User: An isoleucine on one of the target's helices sits near loops bearing phenylalanines and prolines. This is the site on a Pasteurellaceae DUF4325 domain-containing protein where a minibinder is modelled.

Target: MIEKIRVADFSPVPFGRYPTDGNFSGQRFRRERLKNAFQNSENEKIQVDFNGIVPVGSSFLDESFGGLIRDEGMSFKDVWERLEIISDFPIYEIQIKNILQDAEEELKVNNSELE

Starting binder: SNSGPFKELIRLGKKILKKGKVTEKSYEEFKNAYEKYKKYFSEDVQSLFEAIIAIQKAYLKLPPPEEKKTALKNFAEILLTDAPYLAKLSKEAQ

Folding the sequences together gives this model.
């Protein structure tokens, strides 16, 4: 099954990481839309469509997608294999891949320091 | 120098942010400078500047003051954080 998530349906003007940054933050997008989509094992692909919004910066992307690994306990492999980014701006897919890789590497470093 | 075109777009973007608004004149000035210089940028940096141009275009059509303010926050993050970061990575990859 393919689940489609339109960022514009969440907000046409998303911004920031946390609810203190605004009403349509990356944490809220992650918790309200992304988490449930990825937790549904019937979803073979999750399409996230960025078209129709005012373009977003890296803070929204990092909290939305990086938080799937840092805070929701997912792995880079499980997220990236199922994620499809739909955007007229090719940079979002690149930024999101880097964010996911960095979040997983950050967890490896933190676990190594605790051990 | 290669840093000259990048610094000029950053300068024009900072000028818009200092005024706290996008106008048709500032949008056209930024867009025209980008078109003149875009060949000096990597595809990743081009995409971020094109996102900034798209934010300015959307700003000019947004009726609520809150959405305009939020658009400027995204503009600022892309201009001052994201584009410089990717431009540095491109140079380090050389």
């Amino acid at each position: 099954m393919i689940e489609k998530i339109r960022v514009a349906d969440f907000s046409p003007v998303p911004f920031g990481r946390y609810p203190t940054d605004g009403n349509f933050s990356g944490q809220r997008f992650r918790r309200e839309r992304l988490k449930n989509a990825f937790q549904n094992s019937e979803n073979e692909k999750i399409q996230v469509d960025f078209n129709g919004i005012v373009p977003v910066g890296s803070s929204f992307l990092d909290e939305s997608f990086g938080g799937l690994i840092r805070d929701e306990g997912m792995s880079f492999k499980d997220v990236w294999e199922r994620l499809e980014i739909i955007s007229d701006f090719p940079i979002y897919e690149i930024q999101i891949k880097n964010i996911l890789q960095d979040a997983e590497e950050e967890l490896k470093v933190n676990n190594s320091e605790l051990e | 120098s290669n840093s000259g075109p990048f610094k000029e777009l950053i300068r024009l973007g900072k000028k818009i942010l200092k005024k706290g608004k996008v106008t048709e004149k500032s949008y056209e000035e930024f867009k025209n400078a980008y078109e003149k210089y875009k060949k000096y940028f990597s595809e990743d940096v081009q995409s971020l500047f094109e996102a900034i141009i798209a934010i300015q275009k959307a700003y000019l059509k947004l009726p609520p003051p809150e959405e305009k303010k939020t658009a400027l926050k995204n503009f600022a993050e892309i201009l001052l954080t994201d584009a410089p970061y990717l431009a540095k990575l491109s140079k380090e990859a050389q």

How does the binder sit?

Expert: Its helix 3 lies against target I91, F89 and P55, while helix 4 runs along target V13 to F15 and P55 to S59. All structures and binding effects here are computed, not measured, and may be mistaken.

User: I'll compare each candidate with the reference, the best binder so far. Binder L48 touches target I91, and K73 touches target F15. Does L48F+K73R damage binding?

Expert: It doesn't; predicted binding is stable, so the reference stays. F48 adds target Q95, but binder L86 loses I91, perhaps offsetting that. R73 still touches F15.

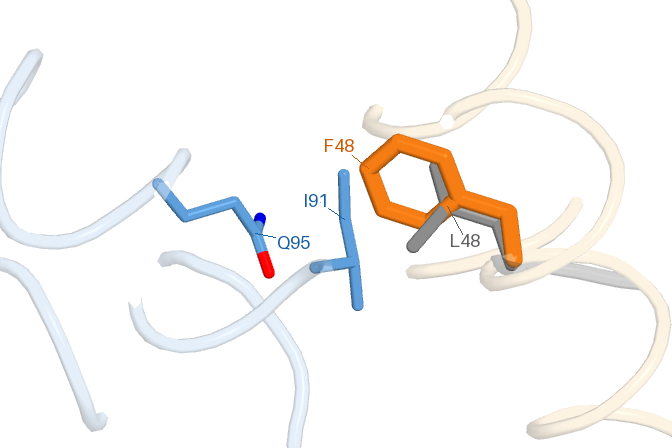
L48F beside target I91 and Q95, with the old side chain gray, the new one orange and target residues blue. The close-ups each come from a single predicted structure, whose polar contacts are dashed; some don't hold up in repeat predictions, and the text doesn't count them.

User: Binder I55 rests on target V54 and P55. What is the impact of I55Y+K73E?

Expert: Predicted binding strength falls sharply. Both new residues keep the old contacts, but binder D44 loses target I91, and A51 and A54 lose target P55. The bulky tyrosine may displace helix 3, though the charge reversal could also contribute.

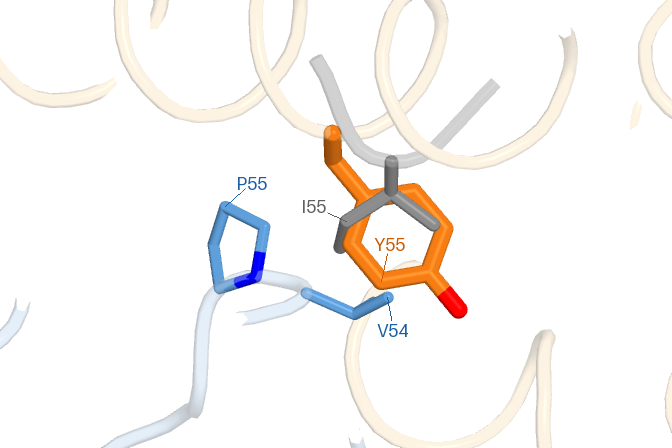
I55Y beside target V54 and P55.

User: Binder D44 touches target I91. N74 hydrogen-bonds to the backbone of target P14 and G57 and contacts F15, P55 and V56. Is D44E+N74I an upgrade or a downgrade?

Expert: Neither; the prediction is a sideways move. E44 keeps I91. I74 cannot form those hydrogen bonds but stays against F15 and V56, so nonpolar contact may compensate.

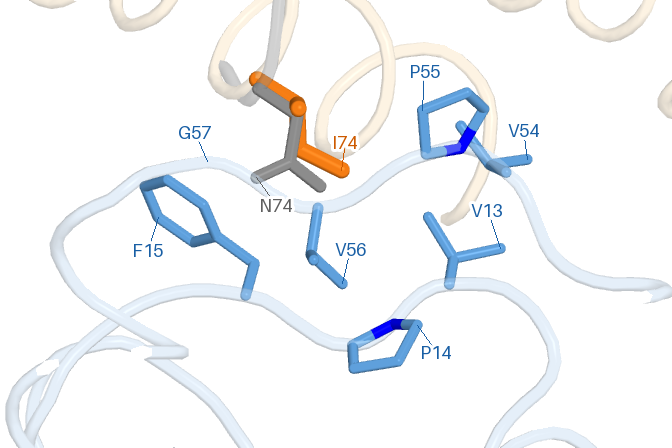
N74I among target V13 to F15 and V54 to G57.

User: Binder A51 touches target P55 and F89. Does D44P+A51M, which also replaces that aspartate beside I91, retain less affinity than the reference?

Expert: No, it is predicted to hold more, and becomes the reference. P44 touches target I94, while M51 keeps alanine's contacts and adds I91 and Y92. Flexible methionine plausibly fills a hydrophobic space, but its share can't be separated from proline's.

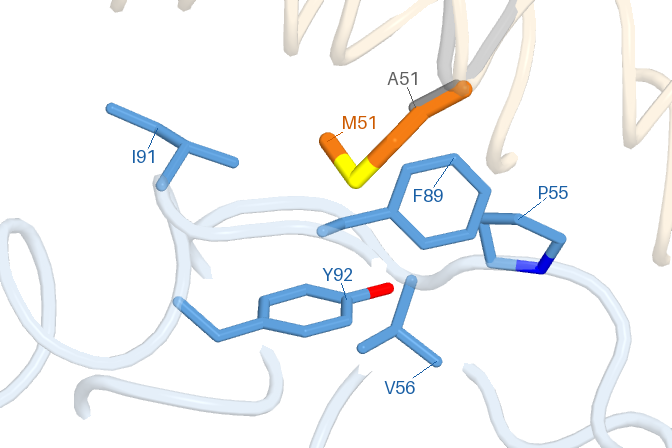
A51M among target P55, V56, F89, I91 and Y92.

User: Binder E43 grazes target P90. E77 lies against target G57 and S59, hydrogen-bonding to the S58 and S59 backbone and the S59 side chain. Will E43R+E77D engage the target more strongly?

Expert: No, less strongly in the model. R43 remains peripheral. D77 loses the S58 bond and the packing against S59, so aspartate may be too short, even though binder D82 gains a bond to target Q95.

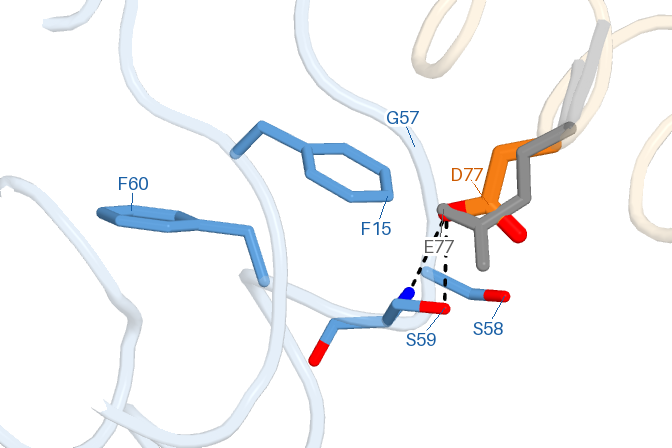
E77D near target F15 and G57 to F60.

User: Binder E28 has no lasting target contact, and L86 started out against target I91. Does E28L+L86W favour binding or disfavour it?

Expert: The prediction favours it, making this the reference. L28 stays off the interface, while W86 spreads across target I91, I94, Q95 and N98. The broad ring covering that helix is the likelier cause, though it isn't tested alone.

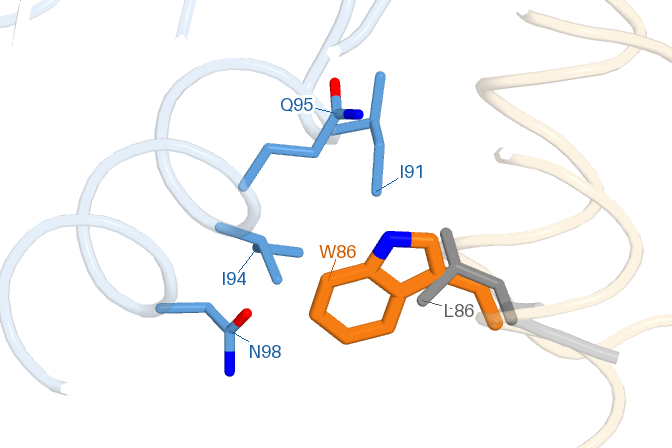
L86W against target I91, I94, Q95 and N98.

User: Binder P64 makes no steady contact, E77 bonds to target S58 and S59, and Y85 brushes target N98. Does P64S+E77Q+Y85L damage binding?

Expert: It doesn't; predicted binding improves, and all three substitutions enter the reference. Q77 reproduces glutamate's contacts, and neither S64 nor L85 holds onto the target. The contacts don't explain the gain.

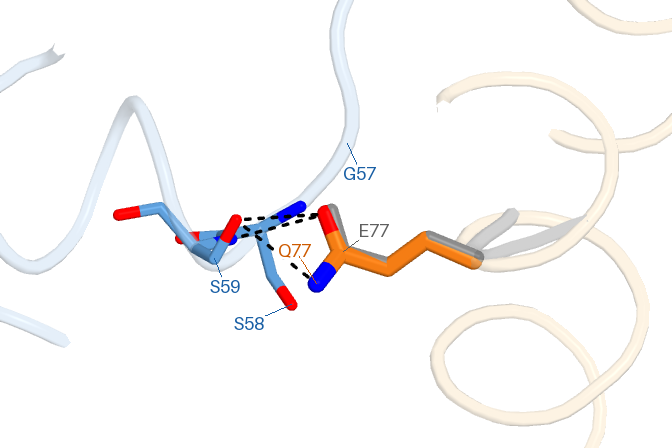
E77Q beside target G57, S58 and S59.

User: Binder A54 touches target P55 and F89, and K73 touches F15. How does A54R+K73R affect binding strength?

Expert: Predicted strength is unaffected, so the reference stands. Both keep their contacts; R54 adds a salt bridge with target D88, and R73 a hydrogen bond to the target D21 backbone. Such links may gain little over contact with water, and binder L62 loses target V54.

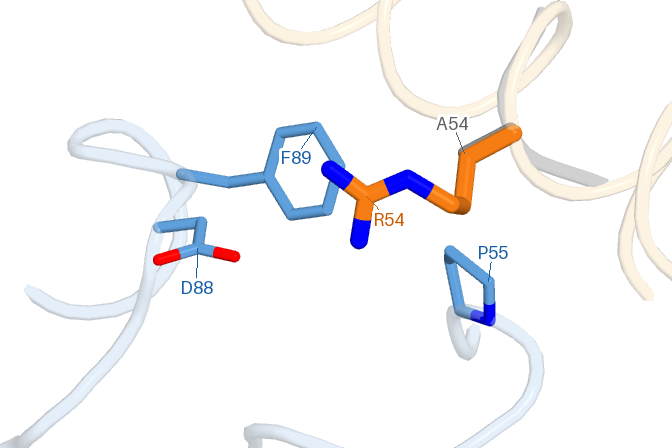
A54R near target P55, D88 and F89.

User: Binder L48 and W86 share target I91, with W86 extending to N98. Is L48E+W86H an upgrade or a downgrade?

Expert: A predicted downgrade. E48 only skims I91 and Q95, and the smaller H86 keeps those two but loses I94 and N98. Both substitutions remove hydrophobic cover around I91, which probably costs binding.

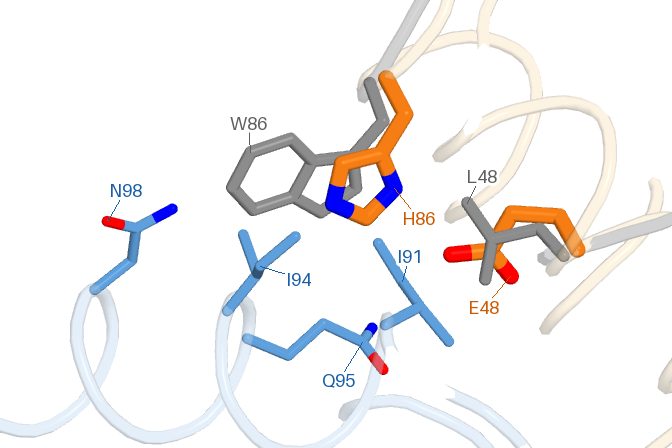
W86H and L48E near target I91, I94, Q95 and N98.

User: Binder E50 lies against target F89, and N74 bridges the target's P14 and G57 loops. Does E50P+N74L retain less affinity?

Expert: Yes, far less by prediction. P50 hardly reaches F89, and L74 touches F15 and V54 without hydrogen bonds. Binder S47 loses its bond to target I91, and L48 its contact there. Proline may distort helix 3, though leucine could share the blame.

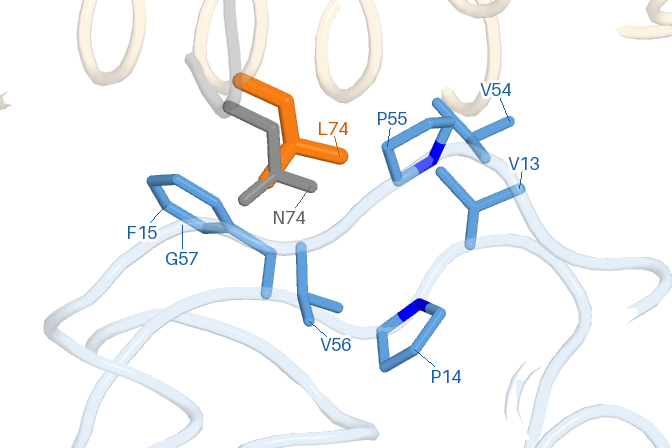
N74L among target V13 to F15 and V54 to G57.

User: Binder S47 touches target I91 and bonds to its backbone, while I78 rests on target V56 and G57. Will S47D+I78V engage more strongly?

Expert: No, about as strongly in the model, and neither is kept. D47 preserves the bond and adds target P90, while the smaller V78 loosens its contacts. Small gains and losses may cancel.

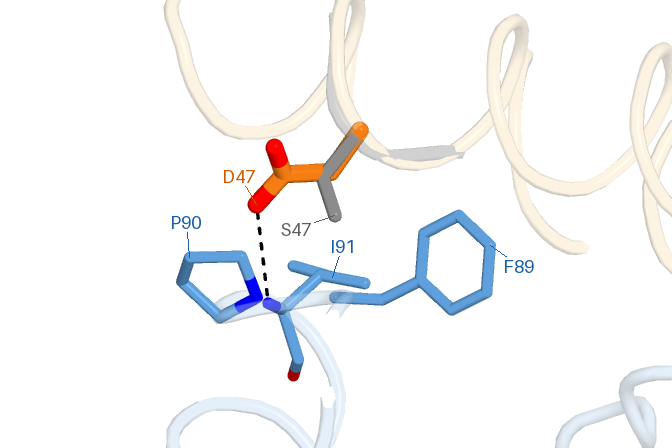
S47D beside target F89, P90 and I91.

User: Binder Q77 bonds to target S58 and S59, I78 touches V56 and G57, and D82 bonds to the backbone and side chain of S58. Does Q77D+I78L+D82L favour binding or disfavour it?

Expert: The prediction strongly disfavours it. D77 keeps its hydrogen bonds but packs only against G57, L78 loses V56, and L82 leaves the target altogether. Depriving S58 of a polar partner is a plausible cause, but the three effects are entangled.

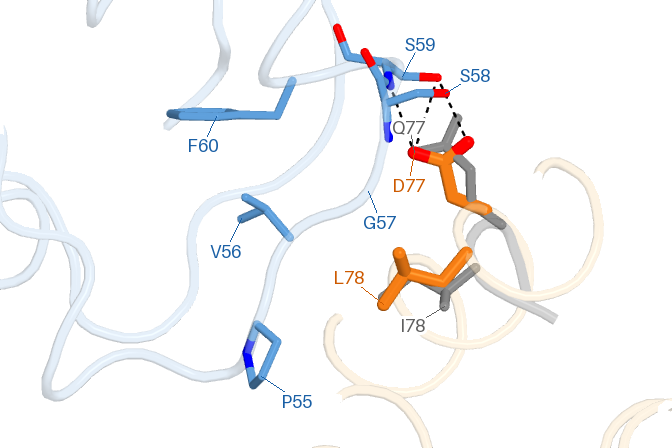
Q77D and I78L along target P55 to F60.

User: Back to binder L48, on target I91, and N74, between the target loops. Does L48I+N74R damage binding?

Expert: It does; predicted binding suffers badly. I48 keeps I91. R74 bonds to the backbone of target P14, V54 and P55 but loses G57 and V56. Binder I55 and L62 lose V54, and E67 loses target V13, suggesting that the long arginine crowds its neighbours out. I48 may contribute too.

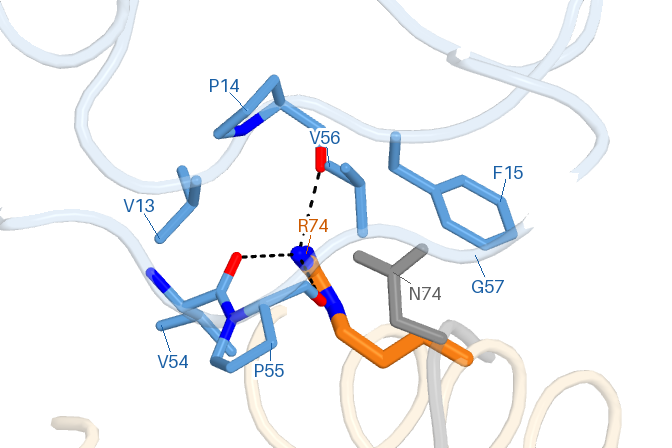
N74R among target V13 to F15 and V54 to G57.

User: Binder E50 touches target F89, and E67 touches target V13. What is the impact of E50L+E67A?

Expert: Computed binding strength is unaffected, and the reference remains. L50 keeps F89, while A67 nearly loses V13. Neither glutamate seems essential, and leucine's tolerance at 50 fits the idea that proline disturbs the backbone there.

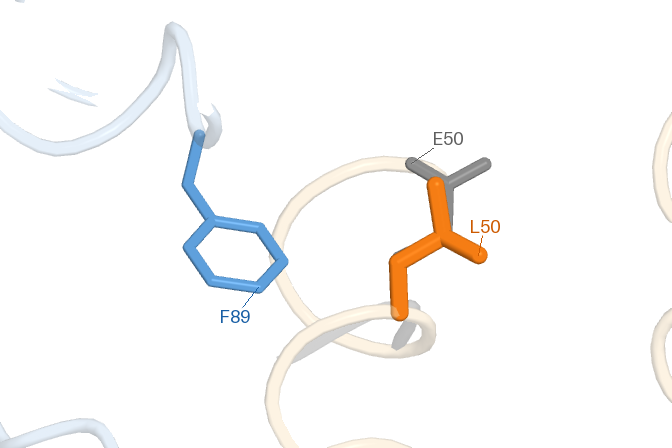
E50L beside target F89.

User: Binder Q77 holds target S58 and S59, and W86 covers I91, I94, Q95 and N98. Is Q77E+W86Y an upgrade or a downgrade?

Expert: Neither is predicted, so nothing carries forward. E77 makes the same contacts. Y86 loses I94 but keeps I91 and Q95 and hydrogen-bonds to N98, which may make up for its smaller ring.

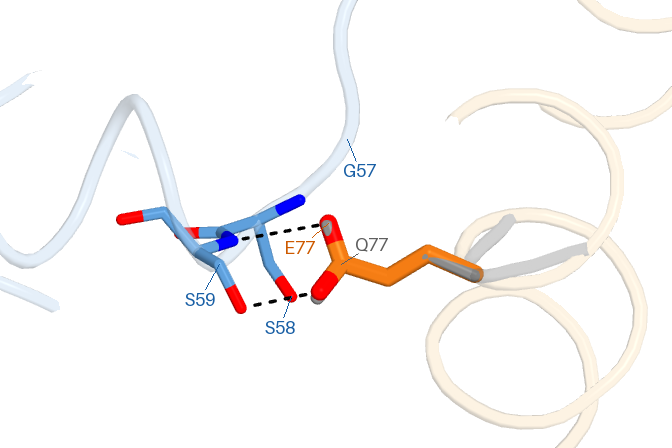
Q77E beside target G57, S58 and S59.

User: Binder P44 now only grazes target I91 and I94, E67 touches V13, and W86 lies along the I91 helix. Does P44N+E67D+W86Y retain less affinity?

Expert: No, predicted affinity is about the same, and the reference is unchanged. N44 touches I91, D67 keeps V13, and Y86 again bonds to N98. Proline looks dispensable, which indirectly points to M51 for their joint gain.

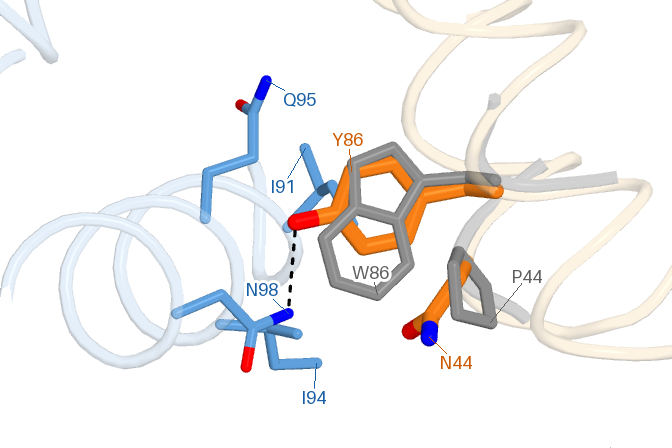
W86Y and P44N near target I91, I94, Q95 and N98.

User: Binder F6 has no stable target contact, and Q77 bonds to target S58 and S59. Will F6Y+Q77E engage more strongly?

Expert: No, about as strongly by prediction. Y6 stays clear of the interface, and E77 again matches glutamine's contacts. Reach seems to matter more than charge here, so E77Q alone probably doesn't explain the earlier improvement.

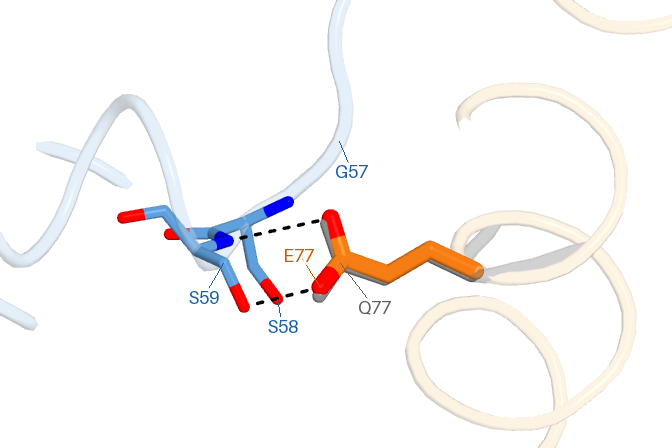
Q77E with target G57, S58 and S59.

User: Which design comes out best?

Expert: The reference carrying E28L+D44P+A51M+P64S+E77Q+Y85L+L86W. It is predicted to bind far better than the start, with a confidently modelled interface.

Final binder: SNSGPFKELIRLGKKILKKGKVTEKSYLEFKNAYEKYKKYFSEPVQSLFEMIIAIQKAYLKLPSPEEKKTALKNFAQILLTDAPLWAKLSKEAQ

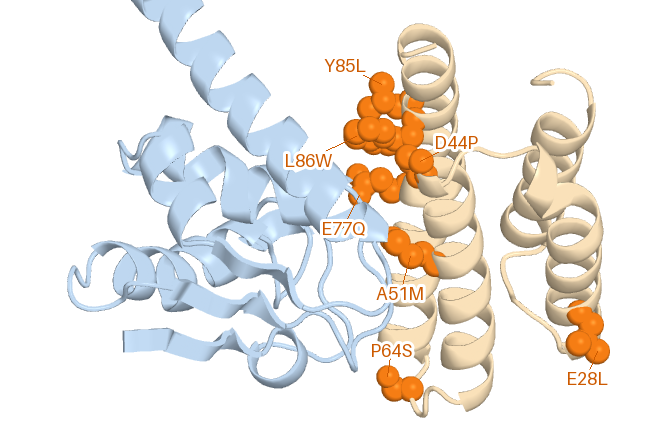
The final complex, with the target pale blue, the binder pale orange and side chains that differ from the start as orange spheres.

User: What does this target want from a binder?

Expert: The predictions favour hydrophobic cover around target I91: methionine at binder 51, reaching P55, F89 and Y92, leucine or phenylalanine at 48, and tryptophan or tyrosine at 86. For target S58 and S59, they favour polar partners, with glutamine or glutamate at binder 77 and aspartate retained at 82. Binder 74 accepts asparagine or isoleucine, both of which stay against target F15 and V56, while binder 44 and 67 are permissive.

They argue against tyrosine at binder 55, proline at 50, leucine or arginine at 74, aspartate at 77, leucine at 82, and glutamate at 48 with histidine at 86. Each comes with other substitutions, so individual blame remains uncertain.